# Side-chain swaps in a minibinder against a PaaX-like protein

The binder covers a surface made mostly of loops, where aromatic rings and prolines lie among acidic side chains. This surface belongs to the target, a PaaX-like C-terminal domain-containing protein.

Target sequence: MVHHLRFFFEAGVDTPLWPEDMASPYGYPCDLARLPISRETRDELARLSEWYQSSIDWDYPPNPSPWSDEESRRFKQQALGALDVLRRELGAGFVVRDESLL

Starting design, a helical minibinder of 94 residues: SNEVEVMARFIKNLIIKVFKDDPSVGEAAIESLYELLEAAEGNPIAEVEILIDGLKALLEKSTPDTLSEKDVKHIKKWIAWLKEKLEALKKKAQ

Backbone model:
Amino acid sequence: MVHHLRFFFEAGVDTPLWPEDMASPYGYPCDLARLPISRETRDELARLSEWYQSSIDWDYPPNPSPWSDEESRRFKQQALGALDVLRRELGAGFVVRDESLL
Amino acid sequence: SNEVEVMARFIKNLIIKVFKDDPSVGEAAIESLYELLEAAEGNPIAEVEILIDGLKALLEKSTPDTLSEKDVKHIKKWIAWLKEKLEALKKKAQ
């Protein structure tokens, strides 16, 4: 059986990895400790998730992001790098859809 | 409308946190939120009222194990901001 996961960052959420449905045995969002990935990858995903939170105006989220275009590009590059590592570590038992570019 | 979409997404994420142990209840609450907002489309007063009511319900349902003090502080700020918006909308509609 191949497990389908979604990759996207969300406000107030500490991981970008999600199952297709809320009833997943991995949790919603995924509990990274239940997945066959390294501690380094878990730490990197957590770092990116925390960095993503700084893109939000927490006084009123509909306000424009405080990130410059350059910071947005840097984040996207690092997020894609982390996704590549994540896919490699998860292996053929998982398919991860990149929704982070939406 | 973009403002409503953004705030609805934040409320959805808070629902996931509050109902982490009851995901079917959380899913129903999220569906209800979007159904209410869809029904209120084009009525900015109704849309803002739905958002305020959702945030208040989350505060009522929350525990220290579901929402942090930081989460609660943010929700209270957002309710205050939305109440100011609501009053401005009502004044404009007079």

Every structure and binding outcome here is a computer prediction, not a measurement. Each trial makes swaps in the reference, the best design so far. Residues belong to the binder unless marked as the target's.

## Trial 1: p.Glu3Gln and p.Lys12His

Q: Is predicted binding better after these helix 1 swaps, or not?

A: It's worse. In the reference, Glu3 hydrogen-bonds to target Tyr60 and rests against target Tyr60 and Pro62, while Lys12 grazes target Glu10. The variant cannot be placed reliably, and this trial alone cannot separate the swaps.

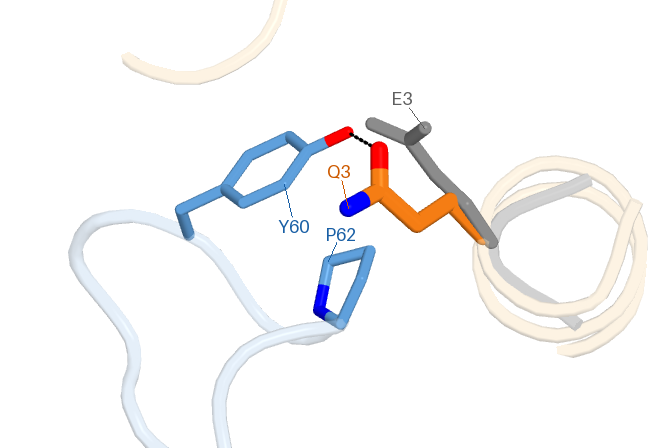
Swap p.Glu3Gln near target Tyr60 and Pro62, with the old side chain gray, the new orange and target residues blue. These views use one predicted model apiece and draw its polar contacts as dashes; the text counts only contacts that most of the models share.

## Trial 2: p.Lys12Asn

Q: Gain, loss or no change from p.Lys12Asn?

A: Essentially no predicted change. The shorter, neutral asparagine makes no lasting target contact, suggesting that lysine's brush with target Glu10 contributes little.

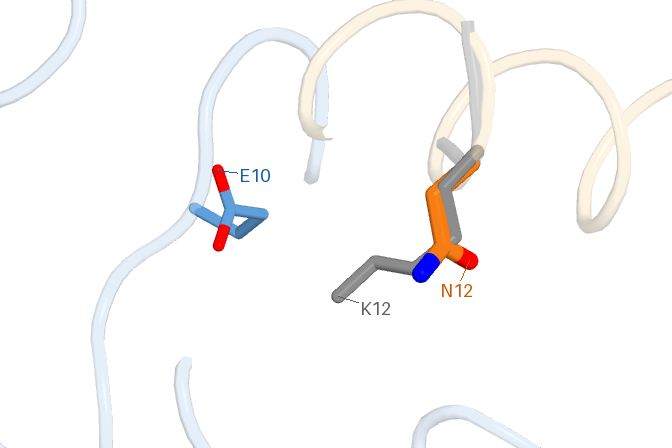
Swap p.Lys12Asn near target Glu10.

## Trial 3: p.Asn13Tyr and p.His74Met

Q: Is this variant predicted to bind more tightly than the reference?

A: No, far less tightly. Asn13, in helix 1, hydrogen-bonds to target Glu10 and the backbone of target Ala11. His74, in helix 4, leans on target Trp58. With both replaced, no dependable bound arrangement emerges.

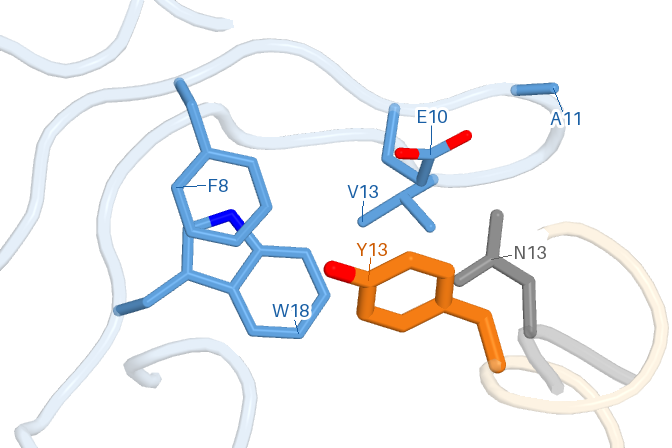
Swap p.Asn13Tyr near target Phe8, Glu10, Ala11 and Trp18.

## Trial 4: p.Lys12Glu

Q: Is modelled binding preserved, improved or reduced following p.Lys12Glu?

A: Preserved. Glutamate forms no stable target contact. Even reversing the charge matters little, probably because position 12 sits at the interface's edge.

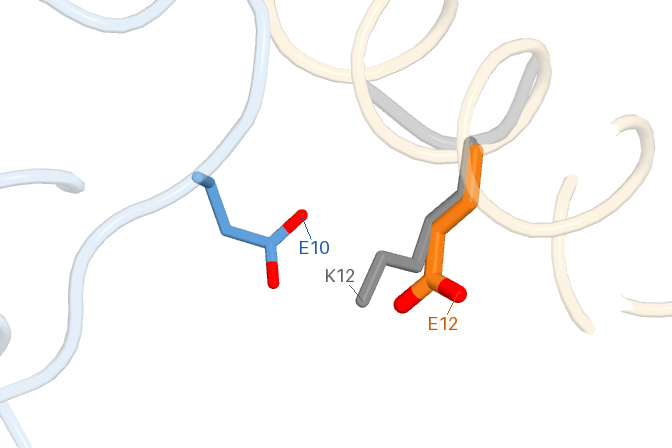
Swap p.Lys12Glu near target Glu10.

## Trial 5: p.Val6Ile

Q: Is computed binding better after p.Val6Ile, or not?

A: Not better; about the same. Both branched side chains reach from helix 1 to target Pro61 and Pro62. The extra carbon finds no new partner, and the reference keeps valine.

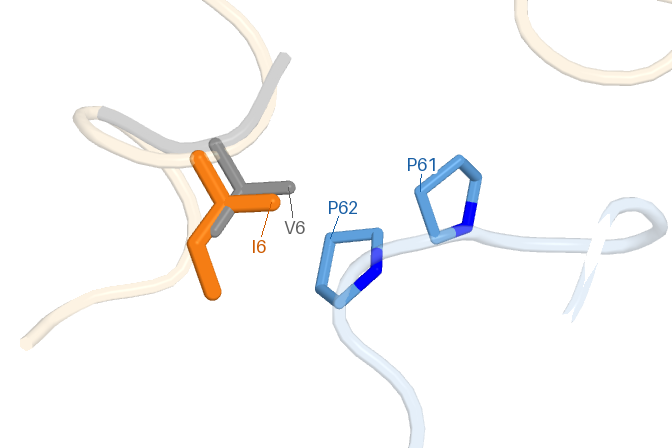
Swap p.Val6Ile beside target Pro61 and Pro62.

## Trial 6: p.Glu3Gln

Q: Gain, loss or no change from p.Glu3Gln alone?

A: A large predicted loss. Glu3's hydrogen bond and packing give way to an uncertain placement. Glutamine is similar in size but neutral, so the charged carboxylate may be the better hydrogen-bond acceptor for target Tyr60. This swap could account for trial 1.

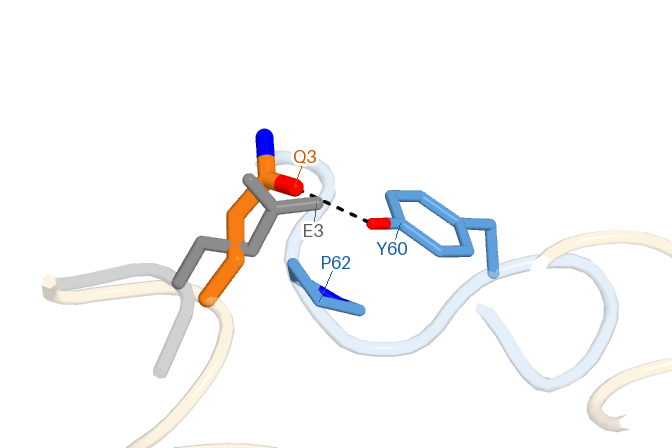
Swap p.Glu3Gln beside target Tyr60 and Pro62.

## Trial 7: p.Phe10Leu and p.Ile16Lys

Q: Do these helix 1 swaps give tighter predicted binding than the reference?

A: No, about as tight. Phe10 touches target Ala11, Ile56, Trp58 and Pro61; leucine keeps only the proline. Ile16 lies against target Trp18 and Tyr28; lysine keeps the tyrosine and hydrogen-bonds to it. Arg9 also stops nestling against target Glu10. Opposing effects could be cancelling, and neither swap is kept.

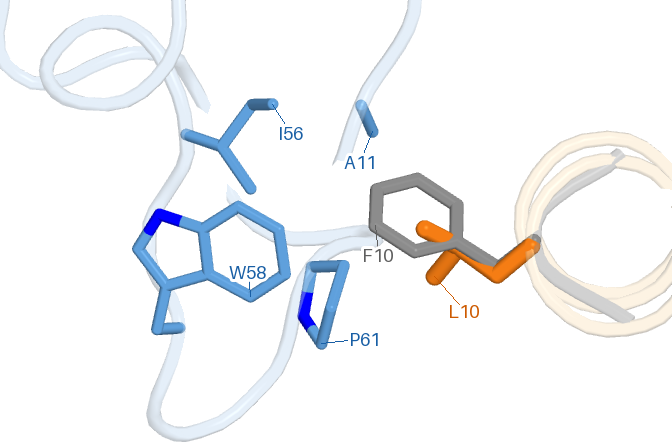
Swap p.Phe10Leu among target Ala11, Ile56, Trp58 and Pro61.

## Trial 8: p.Asn13Tyr

Q: Is expected binding preserved, improved or reduced following p.Asn13Tyr alone?

A: Preserved. Tyrosine gives up asparagine's hydrogen bonds but lies against target Phe8, Glu10 and Trp18, apparently an even trade. Trial 3's loss therefore points to p.His74Met or the combination. Asn13 stays.

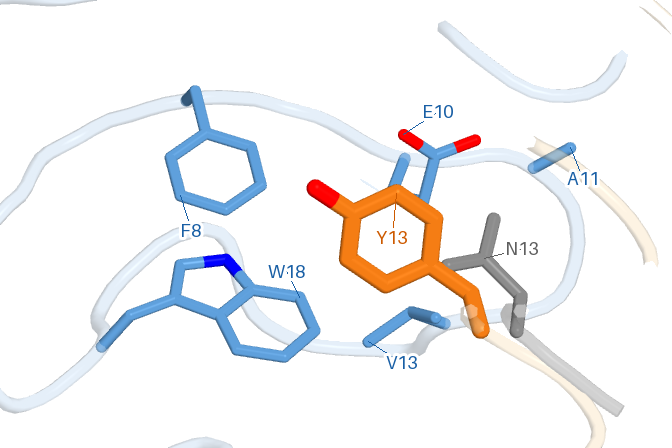
Swap p.Asn13Tyr among target Phe8, Glu10, Val13 and Trp18.

## Trial 9: p.Trp81Lys

Q: Is predicted binding better after p.Trp81Lys, or not?

A: Better, yes, and this variant becomes the reference. Both side chains extend from helix 4 to target Tyr60, so the contacts don't explain the gain. A positive charge may suit the nearby target Asp59.

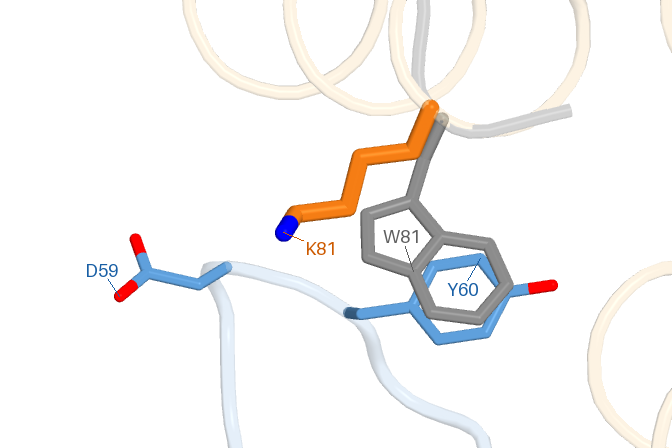
Swap p.Trp81Lys near target Asp59 and Tyr60.

## Trial 10: p.Lys12Arg and p.Glu27Arg

Q: Gain, loss or no change from these arginines?

A: No appreciable computed change, so neither is kept. Arg12 forms a salt bridge with target Glu10. Arg27, in helix 2, retains glutamate's contact with target Met22 and pairs with target Asp21. Such bridges may barely repay the cost of pulling charges from water.

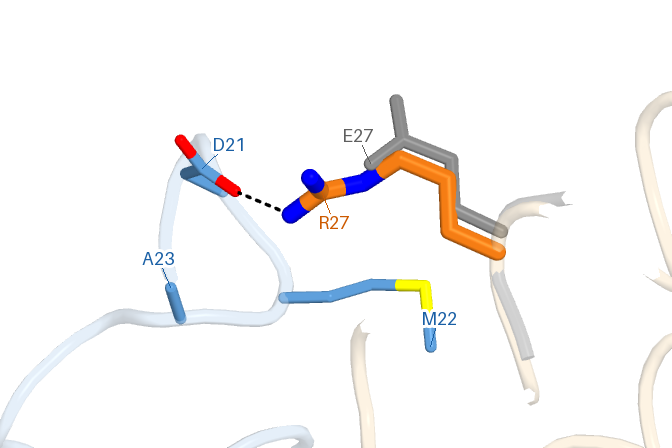
Swap p.Glu27Arg beside target Asp21, Met22 and Ala23.

## Trial 11: p.Glu27Lys and p.Leu82Arg

Q: Is this variant expected to bind more tightly than the reference?

A: No, less tightly. Position 27 still meets target Met22. In helix 4, Arg82 touches target Tyr60 as leucine does and adds a hydrogen bond to it. These contacts leave the loss unexplained.

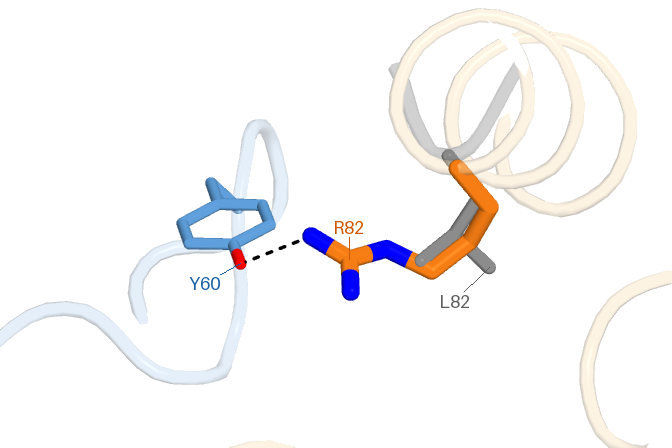
Swap p.Leu82Arg beside target Tyr60.

## Trial 12: p.Glu3Arg and p.Phe10Gly

Q: Is modelled binding preserved, improved or reduced following these swaps?

A: Greatly reduced, with no trustworthy placement. Arginine reverses the charge facing target Tyr60, while glycine removes Phe10's packing and may loosen helix 1. Trial 6 makes position 3 a suspect, but either swap could contribute.

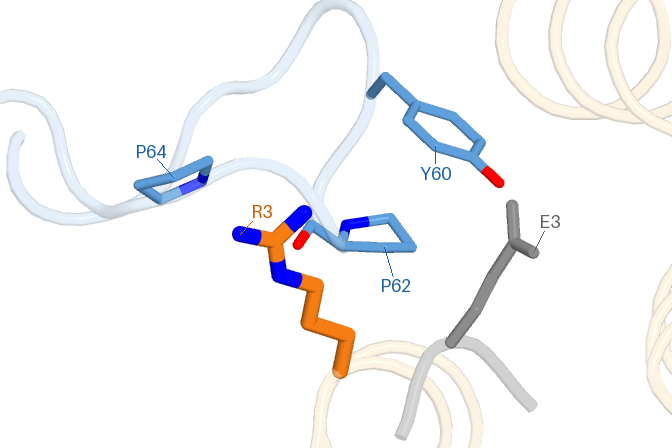
Swap p.Glu3Arg near target Tyr60, Pro62 and Pro64.

## Trial 13: p.Phe10Tyr and p.Lys77Tyr

Q: Is computed binding better with these tyrosines, or not?

A: It's far worse, and the bound arrangement is uncertain. Tyr10 adds a hydroxyl where phenylalanine has nonpolar neighbors. Tyr77, in helix 4, cannot reproduce lysine's salt bridge to target Asp59. Either might be responsible.

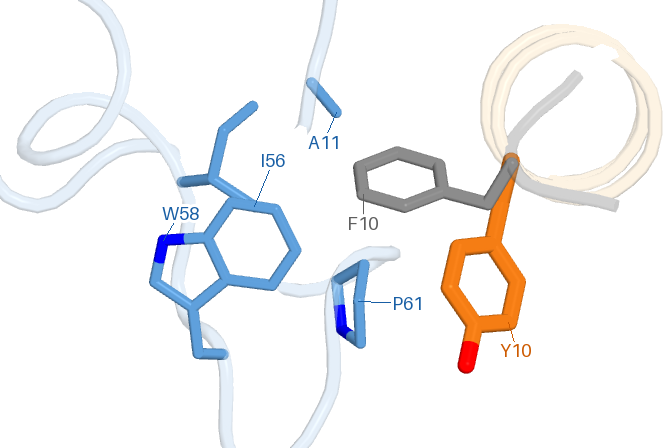
Swap p.Phe10Tyr near target Ala11, Ile56, Trp58 and Pro61.

## Trial 14: p.Phe10Val

Q: Gain, loss or no change from p.Phe10Val?

A: A large predicted gain, giving a new reference. Of phenylalanine's partners, valine keeps only target Pro61. Elsewhere, Asn13 now reaches target Val13, and Trp78 reaches target Tyr60. A compact side chain may let neighboring parts of the binder settle closer. Leucine and glycine are also smaller, but accompanying swaps obscure their effects.

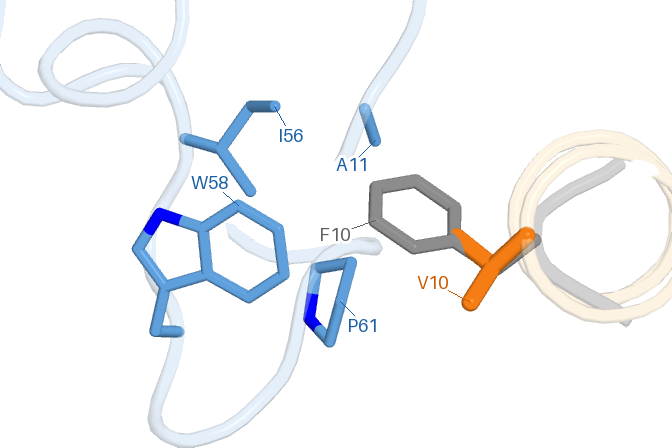
Swap p.Phe10Val among target Ala11, Ile56, Trp58 and Pro61.

## Trial 15: p.Lys17Arg and p.Trp78Lys

Q: Is this variant predicted to bind more tightly than the reference?

A: No, far less tightly, and it cannot be positioned with confidence. Lys17, in helix 1, hydrogen-bonds to the backbone of target Gly12. Trp78, in helix 4, bonds to the backbone of target Trp58 and presses against target Trp58, Tyr60 and Pro61. Losing that broad ring is a plausible cause, though it isn't tested alone.

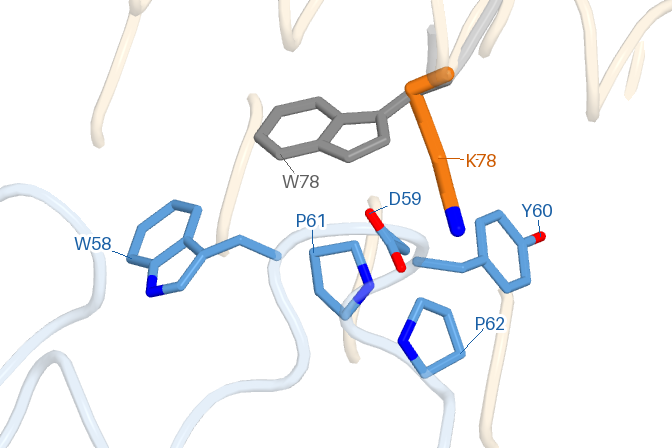
Swap p.Trp78Lys, overlaid on the reference's pose, near target Trp58, Tyr60 and Pro61.

## Trial 16: p.Gly26Met and p.Leu55Phe

Q: Is expected binding preserved, improved or reduced following these swaps?

A: Improved, and both enter the reference. In helix 2, Gly26 only skims target Met22, whereas methionine fits against target Met22 and Tyr28. Pro23 gains contact with target Ala23, and Asn13 regains its hydrogen bond to the backbone of target Ala11. Position 55, in helix 3, has no persistent target contact either way. Methionine's packing offers the simpler explanation, but Phe55 could help indirectly.

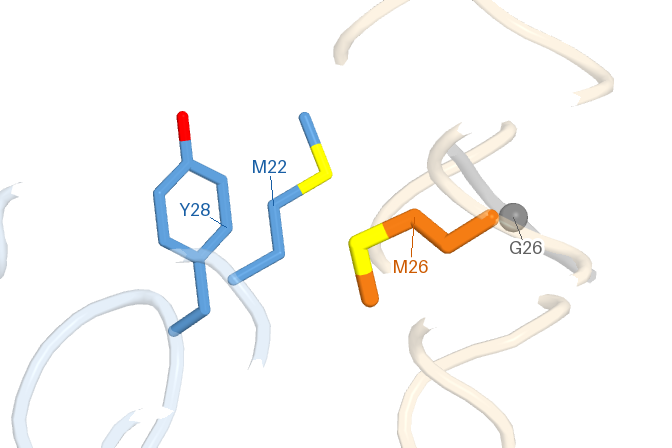
Swap p.Gly26Met beside target Met22 and Tyr28.

## Trial 17: p.Asn13Val and p.Ile16Tyr

Q: Is predicted binding better after these swaps, or not?

A: It's much worse. The binder's Val13 touches target Glu10, Gly12 and Val13 but lacks asparagine's hydrogen bonds. Tyr16 keeps target Tyr28 and exchanges target Trp18 for target Pro29. Trial 8 loses the same hydrogen bonds harmlessly, so valine may compensate less well than tyrosine, or Tyr16 may fit poorly.

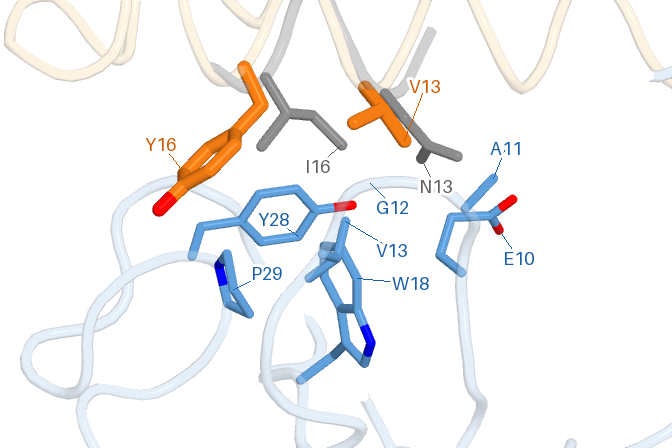
Swaps p.Asn13Val and p.Ile16Tyr near target Glu10, Gly12, Val13, Trp18, Tyr28 and Pro29.

## Trial 18: p.Lys17Asn and p.Met26Val

Q: Gain, loss or no change from this pair?

A: A computed loss. Asn17 preserves the backbone hydrogen bond to target Gly12. Val26, however, loses target Tyr28 and scarcely reaches target Met22, while Pro23 parts from target Ala23. This suggests that length matters at position 26, without isolating it.

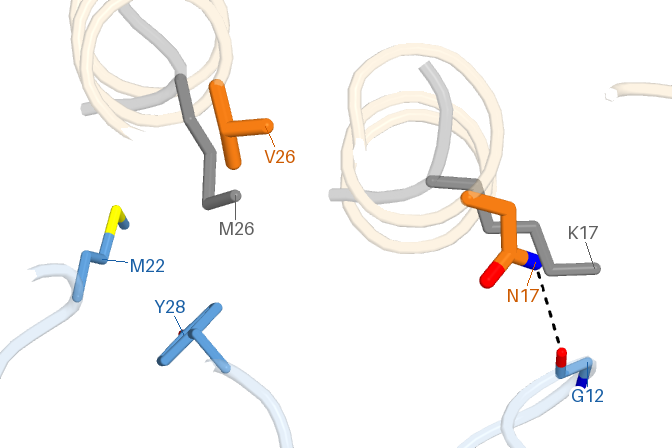
Swaps p.Met26Val and p.Lys17Asn near target Gly12, Met22 and Tyr28.

## Trial 19: p.His74Arg

Q: Is the p.His74Arg variant expected to bind more tightly than the reference?

A: No, about as tightly, so histidine stays. Arginine also leans on target Trp58, as its flat, charged tip is suited to do. Lys17 loses its bond to target Gly12, and Lys77 its packing against target Asp59, at no evident net cost.

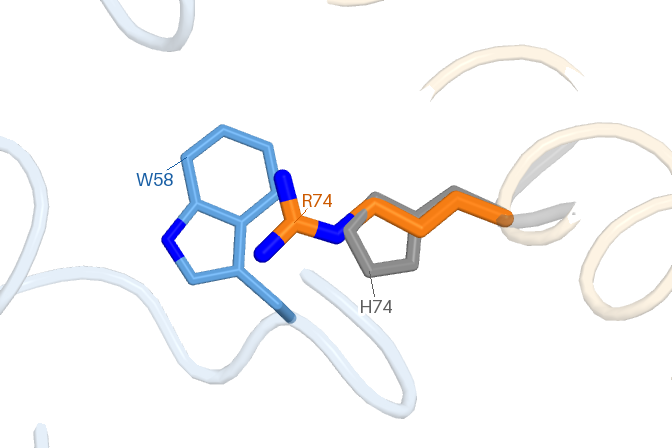
Swap p.His74Arg beside target Trp58.

## What this target wants from a binder

The best design comes from trial 16. It carries p.Phe10Val, p.Gly26Met, p.Leu55Phe and p.Trp81Lys, has a confidently modelled interface, and is predicted to bind far better than the start.

Final sequence: SNEVEVMARVIKNLIIKVFKDDPSVMEAAIESLYELLEAAEGNPIAEVEILIDGFKALLEKSTPDTLSEKDVKHIKKWIAKLKEKLEALKKKAQ

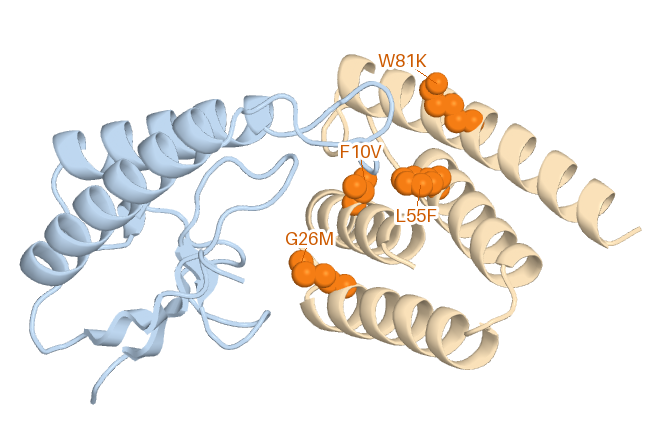
The final complex, with the target pale blue, the binder pale orange and side chains that differ from the start as orange spheres.

Around the target loop from Trp58 to Pro62, the predictions favor a carboxylate at position 3, nonpolar Val6 and Met7 against the prolines, and compact valine at position 10. On helix 4, they favor keeping Trp78's hydrogen-bonding ring, histidine or arginine at 74, and lysines at 77 and 81, which both form salt bridges with target Asp59 in the final model.

Near target Glu10, position 13 accepts hydrogen-bonding asparagine or broadly packing tyrosine. Across target Trp18, Met22 and Tyr28, the favored design supplies nonpolar Ile16 and long, flexible Met26. Position 12 tolerates either charge.

The predictions argue most directly against glutamine at 3, phenylalanine at 10 and tryptophan at 81. Paired swaps also caution against replacing Lys77 or Trp78, shortening Met26, or combining valine at 13 with tyrosine at 16. Extra salt bridges or hydrogen bonds are no guarantee of tighter predicted binding.